Researcher: The target is a DUF6265 domain-containing protein from Rheinheimera.

Target sequence: MLRLVLIPFSLLLSQPCQAECSPATVLAGHWQSDANQKGSYWQEQWSKLDVNNWQGQGRTVNQAGAETGREELRLLRMSGQWFYLAKVSHNPLPVAFALTECSASRLQFDNPAHDFPKRLVYQADNDRLSVDVSDGAGKGFQLKFKRQTSQ

Starting minibinder: MKKKAKEIIALMESAEKKYPDVIEFYSSGNLYGLYIKDKGLYIILDLEYEQVFFFVPGKSLSSSKLDDKKYKKILKFLKKLKK

Predicted complex (target, then binder):
């Protein structure tokens, strides 16, 4: 009688399900914020340059439909670490933030050495996205976005 | 600064080649980076803005303009990488 010894197949067990950390997937697409009291709003769009490098563009649009501000944004991944880079028009240099918390629906980017902001928190819910821009201690503001069709 | 940036990038590539188990080189567009595993250190060059970032997870994130002083400091560091 031949006995088959079953080798333990840990490969057959699914690994614990963990939320995939993909900042670019959370942010991908075209987004428009609610208008403020003056009728101005923010638009933000993200597109892939490669698997480790995504470029974003933000613009402020006034009530008349004219662009009044622009920011160049970047997501960069190196050795599993994501960075958020933001260049606003009135600053000579970008500011970098490191990804410190990530889930399928929530991203936290931090730079404690920066005066303001020190923290960006994106939260996604289907076709909605919000970002909290803060000092990490409750002082800041929030933008709420709705996904747009790209046309 | 183009010549100086190319020299730093070449040293980053050389460092990965010399120590492939410890050092990882990355490039995409105008961004170039080095990760040094045993130091937990990221060095990122952004050639569009001539800027360099240093990141150690859980400890520090700093950046500065890639001027002649910073270039010499980075060059010296890359040439002295041990192991």
């Amino acid at each position: 009688m031949l006995r088959l010894v079953l080798i333990p197949f840990s490969l057959l067990l699914s690994q614990p399900c963990q939320a995939e950390c993909s900042p670019a997937t959370v942010l991908a697409g075209h987004w428009q914020s609610d208008a403020n009291q003056k009728g101005s709003y923010w638009q933000e769009q993200w597109s892939k340059l490669d698997v480790n490098n995504w470029q974003g563009q933000g613009r402020t649009v006034n009530q008349a439909g004219a662009e009044t501000g622009r920011e160049e944004l970047r997501l960069l991944r190196m050795s599993g670490q994501w960075f958020y880079l933001a260049k606003v028009s009135h600053n000579p240099l970008p500011v970098a933030f490191a990804l410190t918390e990530c889930s399928a629906s929530r991203l936290q980017f931090d730079n404690p050495a920066h005066d303001f902001p020190k923290r960006l928190v994106y939260q996604a819910d289907n076709d909605r996205l919000s970002v909290d821009v803060s000092d990490g201690a409750g002082k800041g503001f929030q933008l709420k976005f709705k996904r747009q069709t790209s046309q | 600064m183009k010549k100086k940036a190319k020299e730093i990038i070449a040293l980053m590539e050389s460092a990965e080649k010399k120590y492939p188990d410890v050092i990882e080189f990355y490039s995409s567009g105008n961004l170039y980076g080095l990760y040094i595993k045993d130091k937990g250190l990221y060095i990122i060059l952004d050639l569009e803005y001539e800027q360099v970032f240093f990141f150690v997870p859980g400890k520090s994130l700093s950046s500065s303009k890639l001027d002649d002083k910073k270039y010499k400091k980075i060059l010296k560091f890359l040439k002295k990488l041990k192991k």

Modeller: All structures and changes in binding described here are computed, not measured.

Researcher: Tell me whether p.Tyr42His affects how the binder binds the target.

Modeller: It seems to: predicted binding weakens sharply. Tyr42, on the binder's third strand, lies against target Met78, Ser79, Gln81 and Phe83 and hydrogen-bonds to the Ser79 backbone. With histidine, no reliable complex emerges. The smaller, more polar ring probably cannot both cover that patch and reach the backbone. The starting design remains our template.

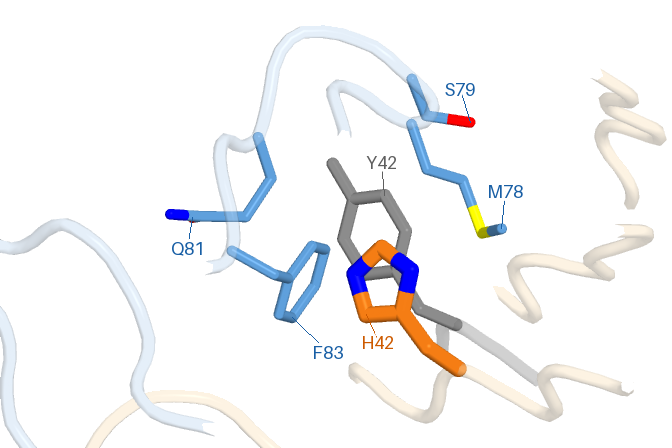
The p.Tyr42His change near target Met78, Ser79, Gln81 and Phe83, with the old side chain gray, the new one orange and target residues blue. Dashes in these pictures mark polar contacts in a single prediction; the text goes by what most predictions agree on, which may be fewer bonds.

Researcher: Would ordering p.Tyr42Leu + p.Phe53Ser give me a better binder than I have now?

Modeller: No, a much worse one is predicted, with no trustworthy placement on the target. Leucine lacks the hydroxyl of Tyr42, while serine removes the fourth-strand ring that covers target Leu85 and Ala96. Either loss could matter, and this variant cannot separate them.

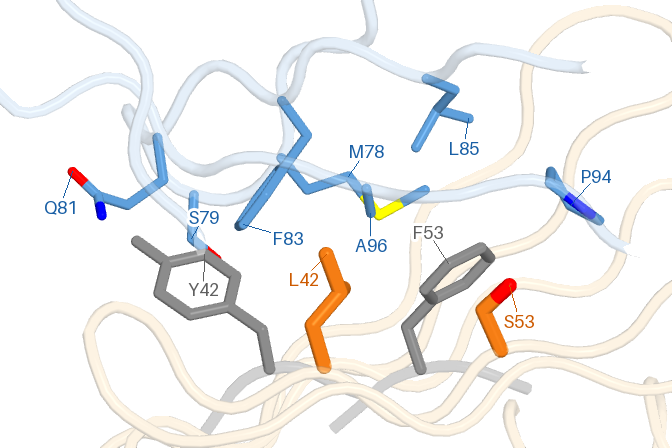
The p.Tyr42Leu + p.Phe53Ser changes, with target Met78, Phe83, Leu85 and Ala96 among the residues drawn.

Researcher: Is binding diminished in the p.Tyr26Phe variant?

Modeller: Yes, diminished in the prediction. Tyr26, on the binder's first strand, touches target Met78 and Ser79 and hydrogen-bonds to both the backbone and side chain of Ser79. Phenylalanine keeps only the Met78 contact. Since the two residues differ by just a hydroxyl, that group appears to be useful here.

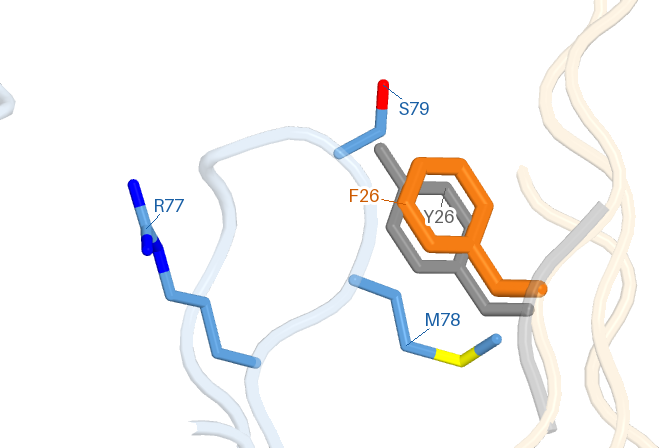
The p.Tyr26Phe change beside target Arg77, Met78 and Ser79.

Researcher: Would p.Tyr35Arg + p.Glu48Asp disrupt binding?

Modeller: No, modelled binding looks undisturbed. On the binder's second strand, Arg35 touches target Ser79 as the tyrosine does and adds a hydrogen bond to it. In a binder loop, the shorter Asp48 preserves the salt bridge to target Arg74. The pair brings no net gain, so neither is carried forward.

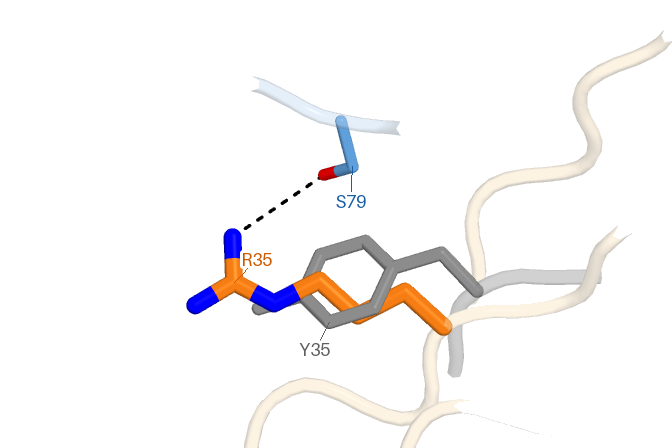
The p.Tyr35Arg change next to target Ser79.

Researcher: Is p.Gln51Glu likely to be harmful to binding?

Modeller: Yes, likely very harmful. Gln51, on the binder's fourth strand, hydrogen-bonds to the backbone of target Pro94. Glutamate, which cannot donate that bond, instead touches Pro94 and forms a salt bridge with target Lys87. Binder Phe53, Phe55 and Ser63 gain contacts, but Tyr49 loses target Lys87 and Pro94, and Tyr42 loses its bond to target Ser79. The new charge pair apparently does not repay that rearrangement.

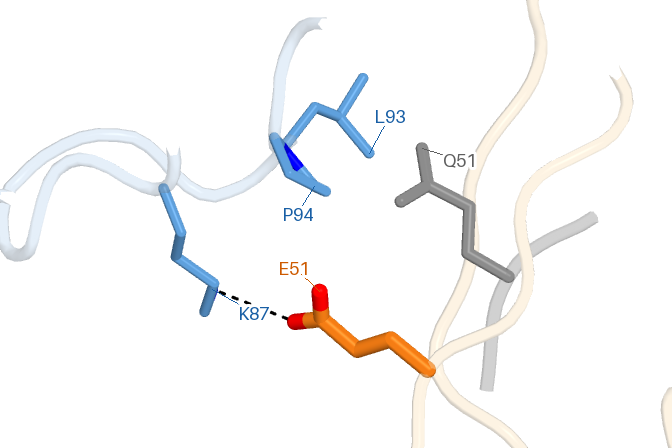
The p.Gln51Glu change among target Lys87, Leu93 and Pro94.

Researcher: If we make p.Leu31Val + p.Ile44Thr, do we lose affinity?

Modeller: Yes, predicted affinity falls steeply. Valine on the binder's second strand still reaches target Leu76, as leucine does. On the third strand, Ile44 spans target Leu76, Met78 and Phe83, whereas threonine retains only Met78. A smaller, polar residue on this greasy patch is a plausible cause, though neither change is isolated.

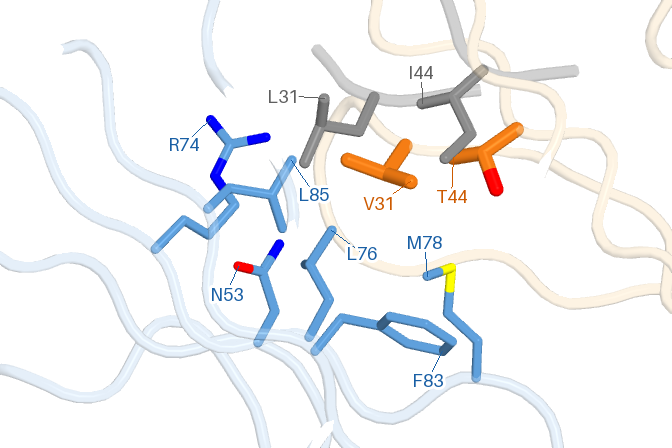
The p.Leu31Val + p.Ile44Thr changes, with target Leu76, Met78 and Phe83 among the residues drawn.

Researcher: Tell me whether p.Gly33Val affects binding.

Modeller: It seems to: computed binding weakens greatly, and the binder no longer finds a dependable position. Gly33, on its second strand, only grazes target Met78. Having no side chain may be the point: a branched valine could crowd Met78 or the binder's neighboring side chains.

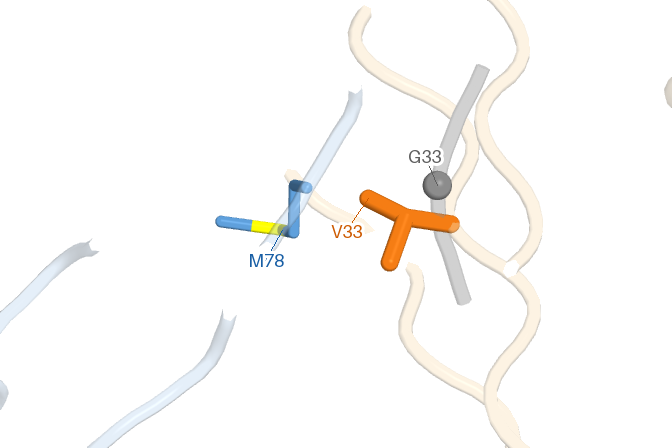
The p.Gly33Val change opposite target Met78.

Researcher: Would ordering p.Leu61Pro give me a better binder?

Modeller: Yes, a better binder is predicted, and it becomes the template. In this binder loop, proline keeps leucine's contacts with target Ala96, Phe97 and Asn111 and adds a hydrogen bond from its own backbone to Asn111. Neighboring binder Ser60 now touches target Ala113 and hydrogen-bonds to its backbone. Proline restricts backbone rotation, so it may hold the loop in a shape that suits this surface.

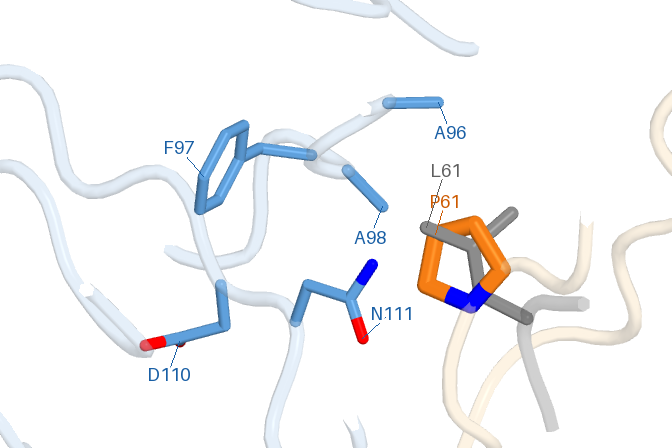
The p.Leu61Pro change against target Ala96, Phe97, Ala98, Asp110 and Asn111.

Researcher: Is binding diminished in the p.Pro61Lys variant?

Modeller: Yes, greatly, according to the prediction. Lysine gives up target Ala96 and Phe97 and only brushes Asn111, without the hydrogen bond. The binder shifts: its Tyr49 trades target Lys87 for Glu72, its Phe53 gains target Pro94 and Val95, and its Tyr42 loses the bond to target Ser79. Both leucine and proline sit well here, suggesting that the site prefers a nonpolar residue to a long, charged one.

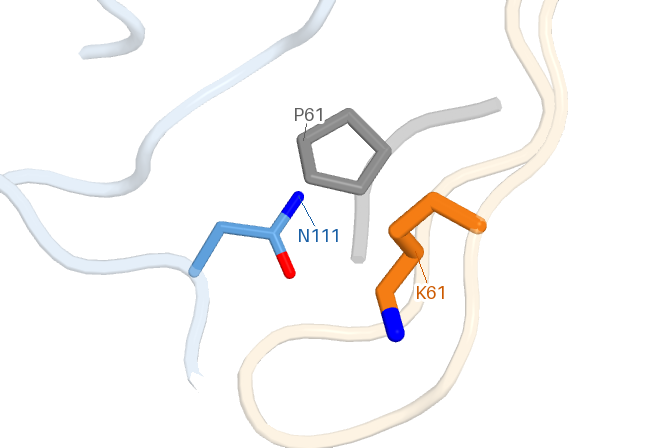
The p.Pro61Lys change near target Asn111, with the old binder laid onto the new pose.

Researcher: Would p.Ser60Val disrupt binding?

Modeller: Yes, modelled binding is badly disrupted. Valine touches target Pro112 and Ala113 but has no hydroxyl to continue serine's hydrogen bond to the Ala113 backbone. Binder Pro61 also loses target Ala96 and Phe97, so the serine probably helps seat the surrounding loop.

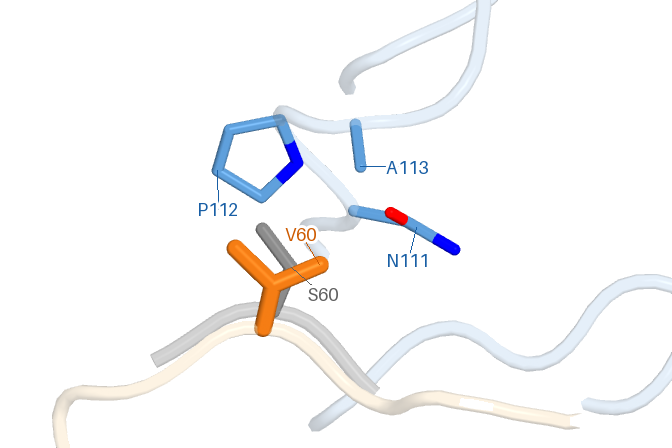
The p.Ser60Val change alongside target Asn111, Pro112 and Ala113.

Researcher: Is p.Glu48Asn likely to be harmful?

Modeller: No, likely neutral. The uncharged asparagine drops the loop's salt bridge to target Arg74 and finds no lasting partner. That bridge seems to contribute little, perhaps because water competes for both charges. The template keeps Glu48.

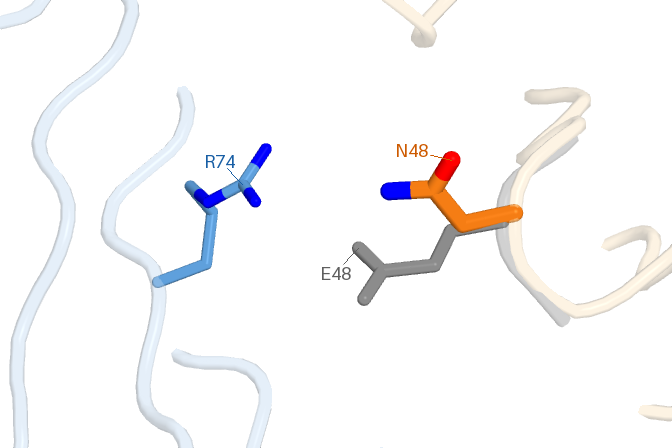
The p.Glu48Asn change near target Arg74.

Researcher: If we make p.Ser63Thr, do we lose affinity?

Modeller: No, we are predicted to gain it, and Thr63 joins the template. Serine in this binder loop just skims target Pro94; threonine skims both Pro94 and Ala96. Its extra methyl might fill a little space or steady the loop, but such faint contacts do not really explain the gain.

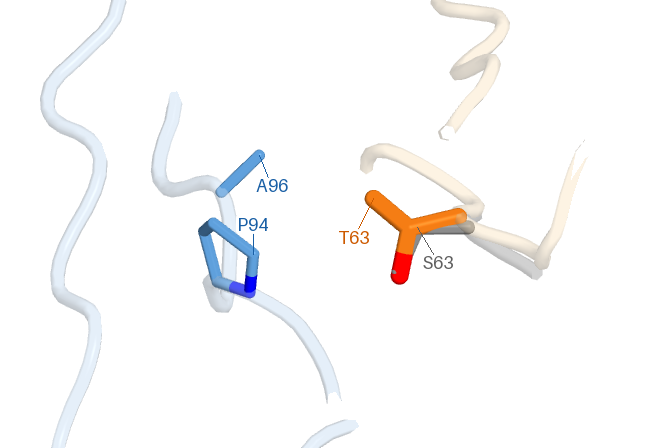
The p.Ser63Thr change beside target Pro94 and Ala96.

Researcher: Tell me whether p.Lys76Ser affects binding.

Modeller: It doesn't appear to in the prediction. Position 76 lies on the binder's second helix, where neither lysine nor serine keeps in touch with the target, so removing the charge presumably leaves the interface alone. The template is unchanged.

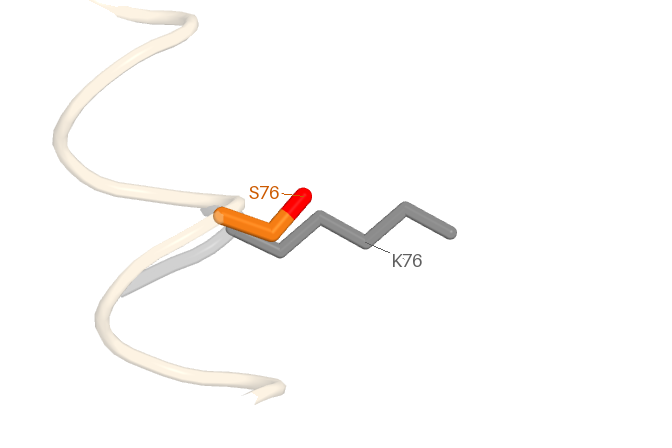
The p.Lys76Ser change, with no target residue close enough to be drawn.

Researcher: Would ordering p.Phe53His give me a better binder?

Modeller: No, a far worse binder is expected. In the current template, Phe53 contacts target Phe83, Leu85 and Ala96; histidine keeps only the last two. Binder Phe55 moves from target Gln81 and Ala98 to Ala96, and binder Tyr42 loses its bond to target Ser79. Histidine's polar nitrogens are probably a poor match for this hydrophobic surface.

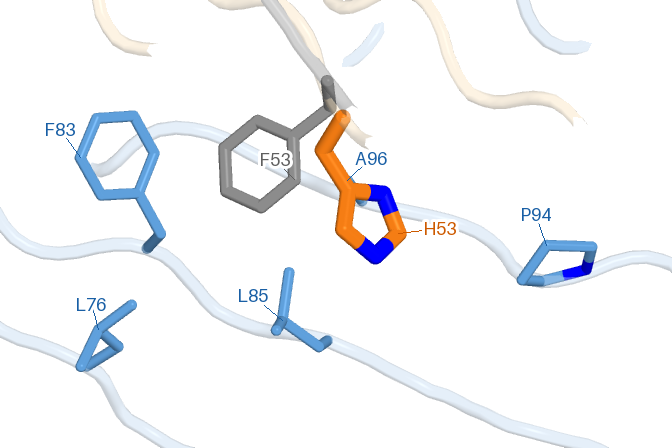
The p.Phe53His change facing target Leu76, Phe83, Leu85, Pro94 and Ala96.

Researcher: Is binding diminished in the p.Ser60Arg variant?

Modeller: Yes, computed binding is much diminished. Like valine, arginine rests against target Pro112 and Ala113 without making serine's hydrogen bond. Binder Pro61 loses target Phe97, and binder Phe53 loses target Phe83. Arginine has hydrogen-bond donors, but they are probably too far along the side chain to substitute for a short hydroxyl.

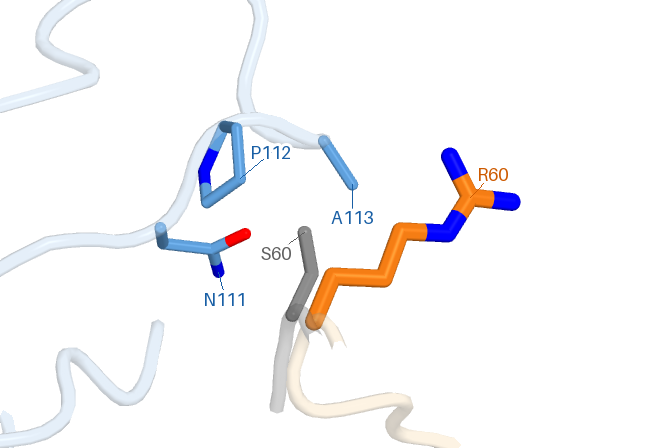
The p.Ser60Arg change by target Asn111, Pro112 and Ala113.

Researcher: Would p.Glu24Gln disrupt binding?

Modeller: No, predicted binding holds steady. On the binder's first strand, glutamine hydrogen-bonds to target Ser79 just as glutamate does, so the negative charge seems unnecessary. With nothing gained, Glu24 stays.

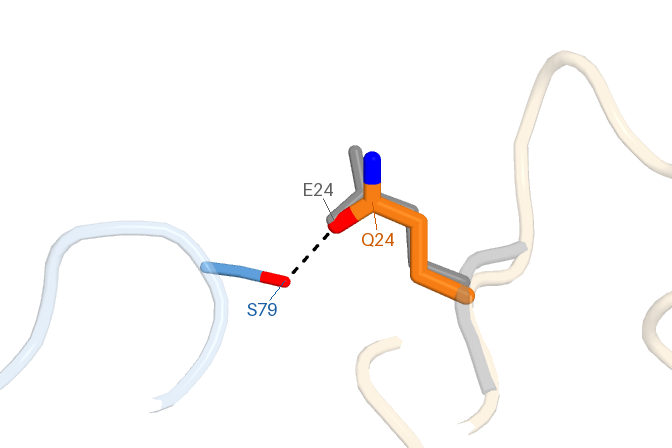
The p.Glu24Gln change next to target Ser79.

Researcher: Is p.Phe53Ser on its own likely to be harmful?

Modeller: Yes, likely severely harmful, and no credible complex is predicted. A small, polar serine can hardly cover target Phe83, Leu85 and Ala96 as the ring does. This change could therefore have been enough to undo the earlier pairing with p.Tyr42Leu, though that does not show the leucine is harmless.

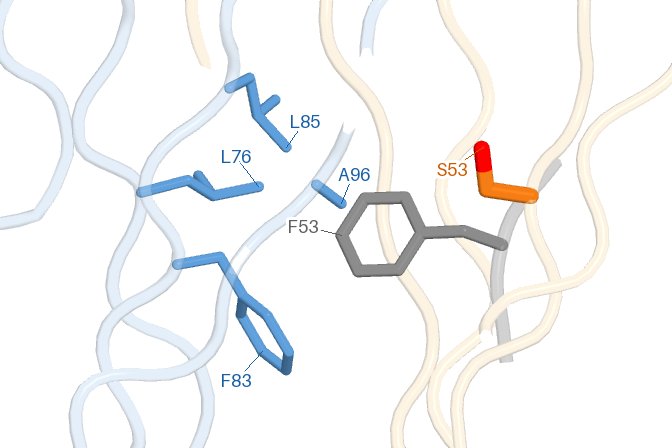
The p.Phe53Ser change opposite target Leu76, Phe83, Leu85 and Ala96.

Researcher: If we make p.Ile8Leu + p.Phe53Ile, do we lose affinity?

Modeller: No, modelled affinity rises, and both changes enter the template. Position 8, on the binder's first helix, has no persistent target contact before or after. Ile53 keeps target Leu85 and Ala96 but lets go of Phe83. Histidine keeps the same contacts and fares badly, which suggests that hydrophobicity matters more here than a ring. The contacts do not account for the gain, and neither change can be credited alone.

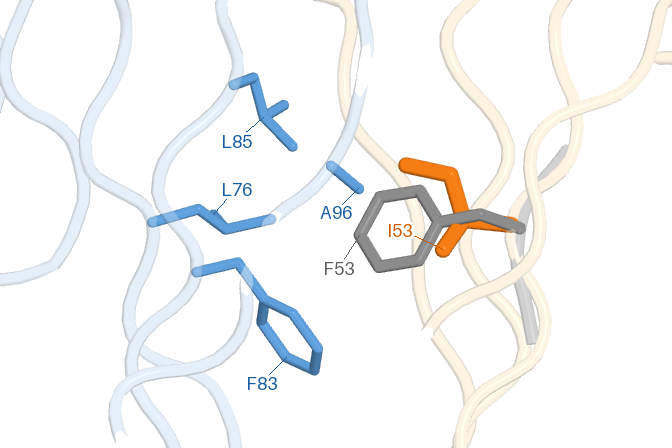
The p.Phe53Ile change facing target Leu76, Phe83, Leu85 and Ala96.

Researcher: Tell me whether p.Ser60Pro affects binding.

Modeller: It seems to: predicted binding weakens, so Ser60 stays. Proline touches target Pro112 and Ala113 but forfeits the hydrogen bond to Ala113. Binder Pro61 loses target Ala98 and its bond to Asn111, and binder Tyr26 loses a bond to the backbone of target Asn52. Valine, arginine and proline all lack serine's bond, which is the likeliest shared reason for their decline.

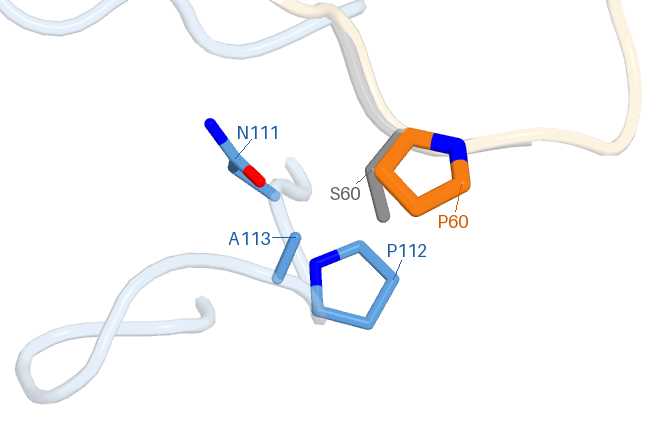
The p.Ser60Pro change beside target Asn111, Pro112 and Ala113.

Researcher: Which design is best overall?

Modeller: The one carrying p.Ile8Leu + p.Phe53Ile + p.Leu61Pro + p.Ser63Thr. It is predicted to bind far better than the starting design, with a confidently modelled interface.

Its sequence is: MKKKAKELIALMESAEKKYPDVIEFYSSGNLYGLYIKDKGLYIILDLEYEQVIFFVPGKSPSTSKLDDKKYKKILKFLKKLKK

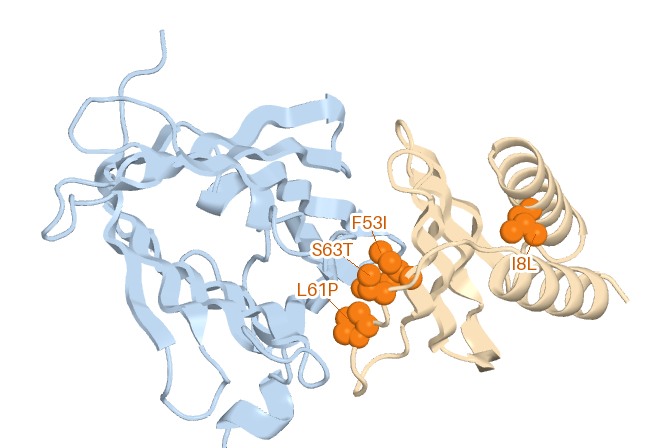
The whole final complex, with the target pale blue, the binder pale orange and the side chains that differ from the start as orange spheres.

Researcher: What does this target want from a binder?

Modeller: The predictions favor a nonpolar face across target Leu76, Met78, Phe83, Leu85 and Ala96, supplied by binder Leu31, Ile44, Ile53 and Phe55, with glycine leaving room at 33. Binder position 53 accepts isoleucine or phenylalanine.

Around that face they favor well-placed hydrogen bonds to the target's backbone: binder Tyr42 to Ser79, Gln51 to Pro94, Ser60 to Ala113, and Tyr26 to Asn52 in the final design. In the binder's loop, they prefer proline at 61, against target Ala96 to Ala98 and Asn111, and threonine at 63, now against target Leu93. The charges at binder positions 24, 48 and 76 each look dispensable.

They disfavor polar residues at binder position 53, valine at 33, glutamate at 51, lysine at 61 and shrinking 31 and 44 together, as well as giving up either the Tyr26 or Tyr42 side chain or the small hydroxyl of Ser60.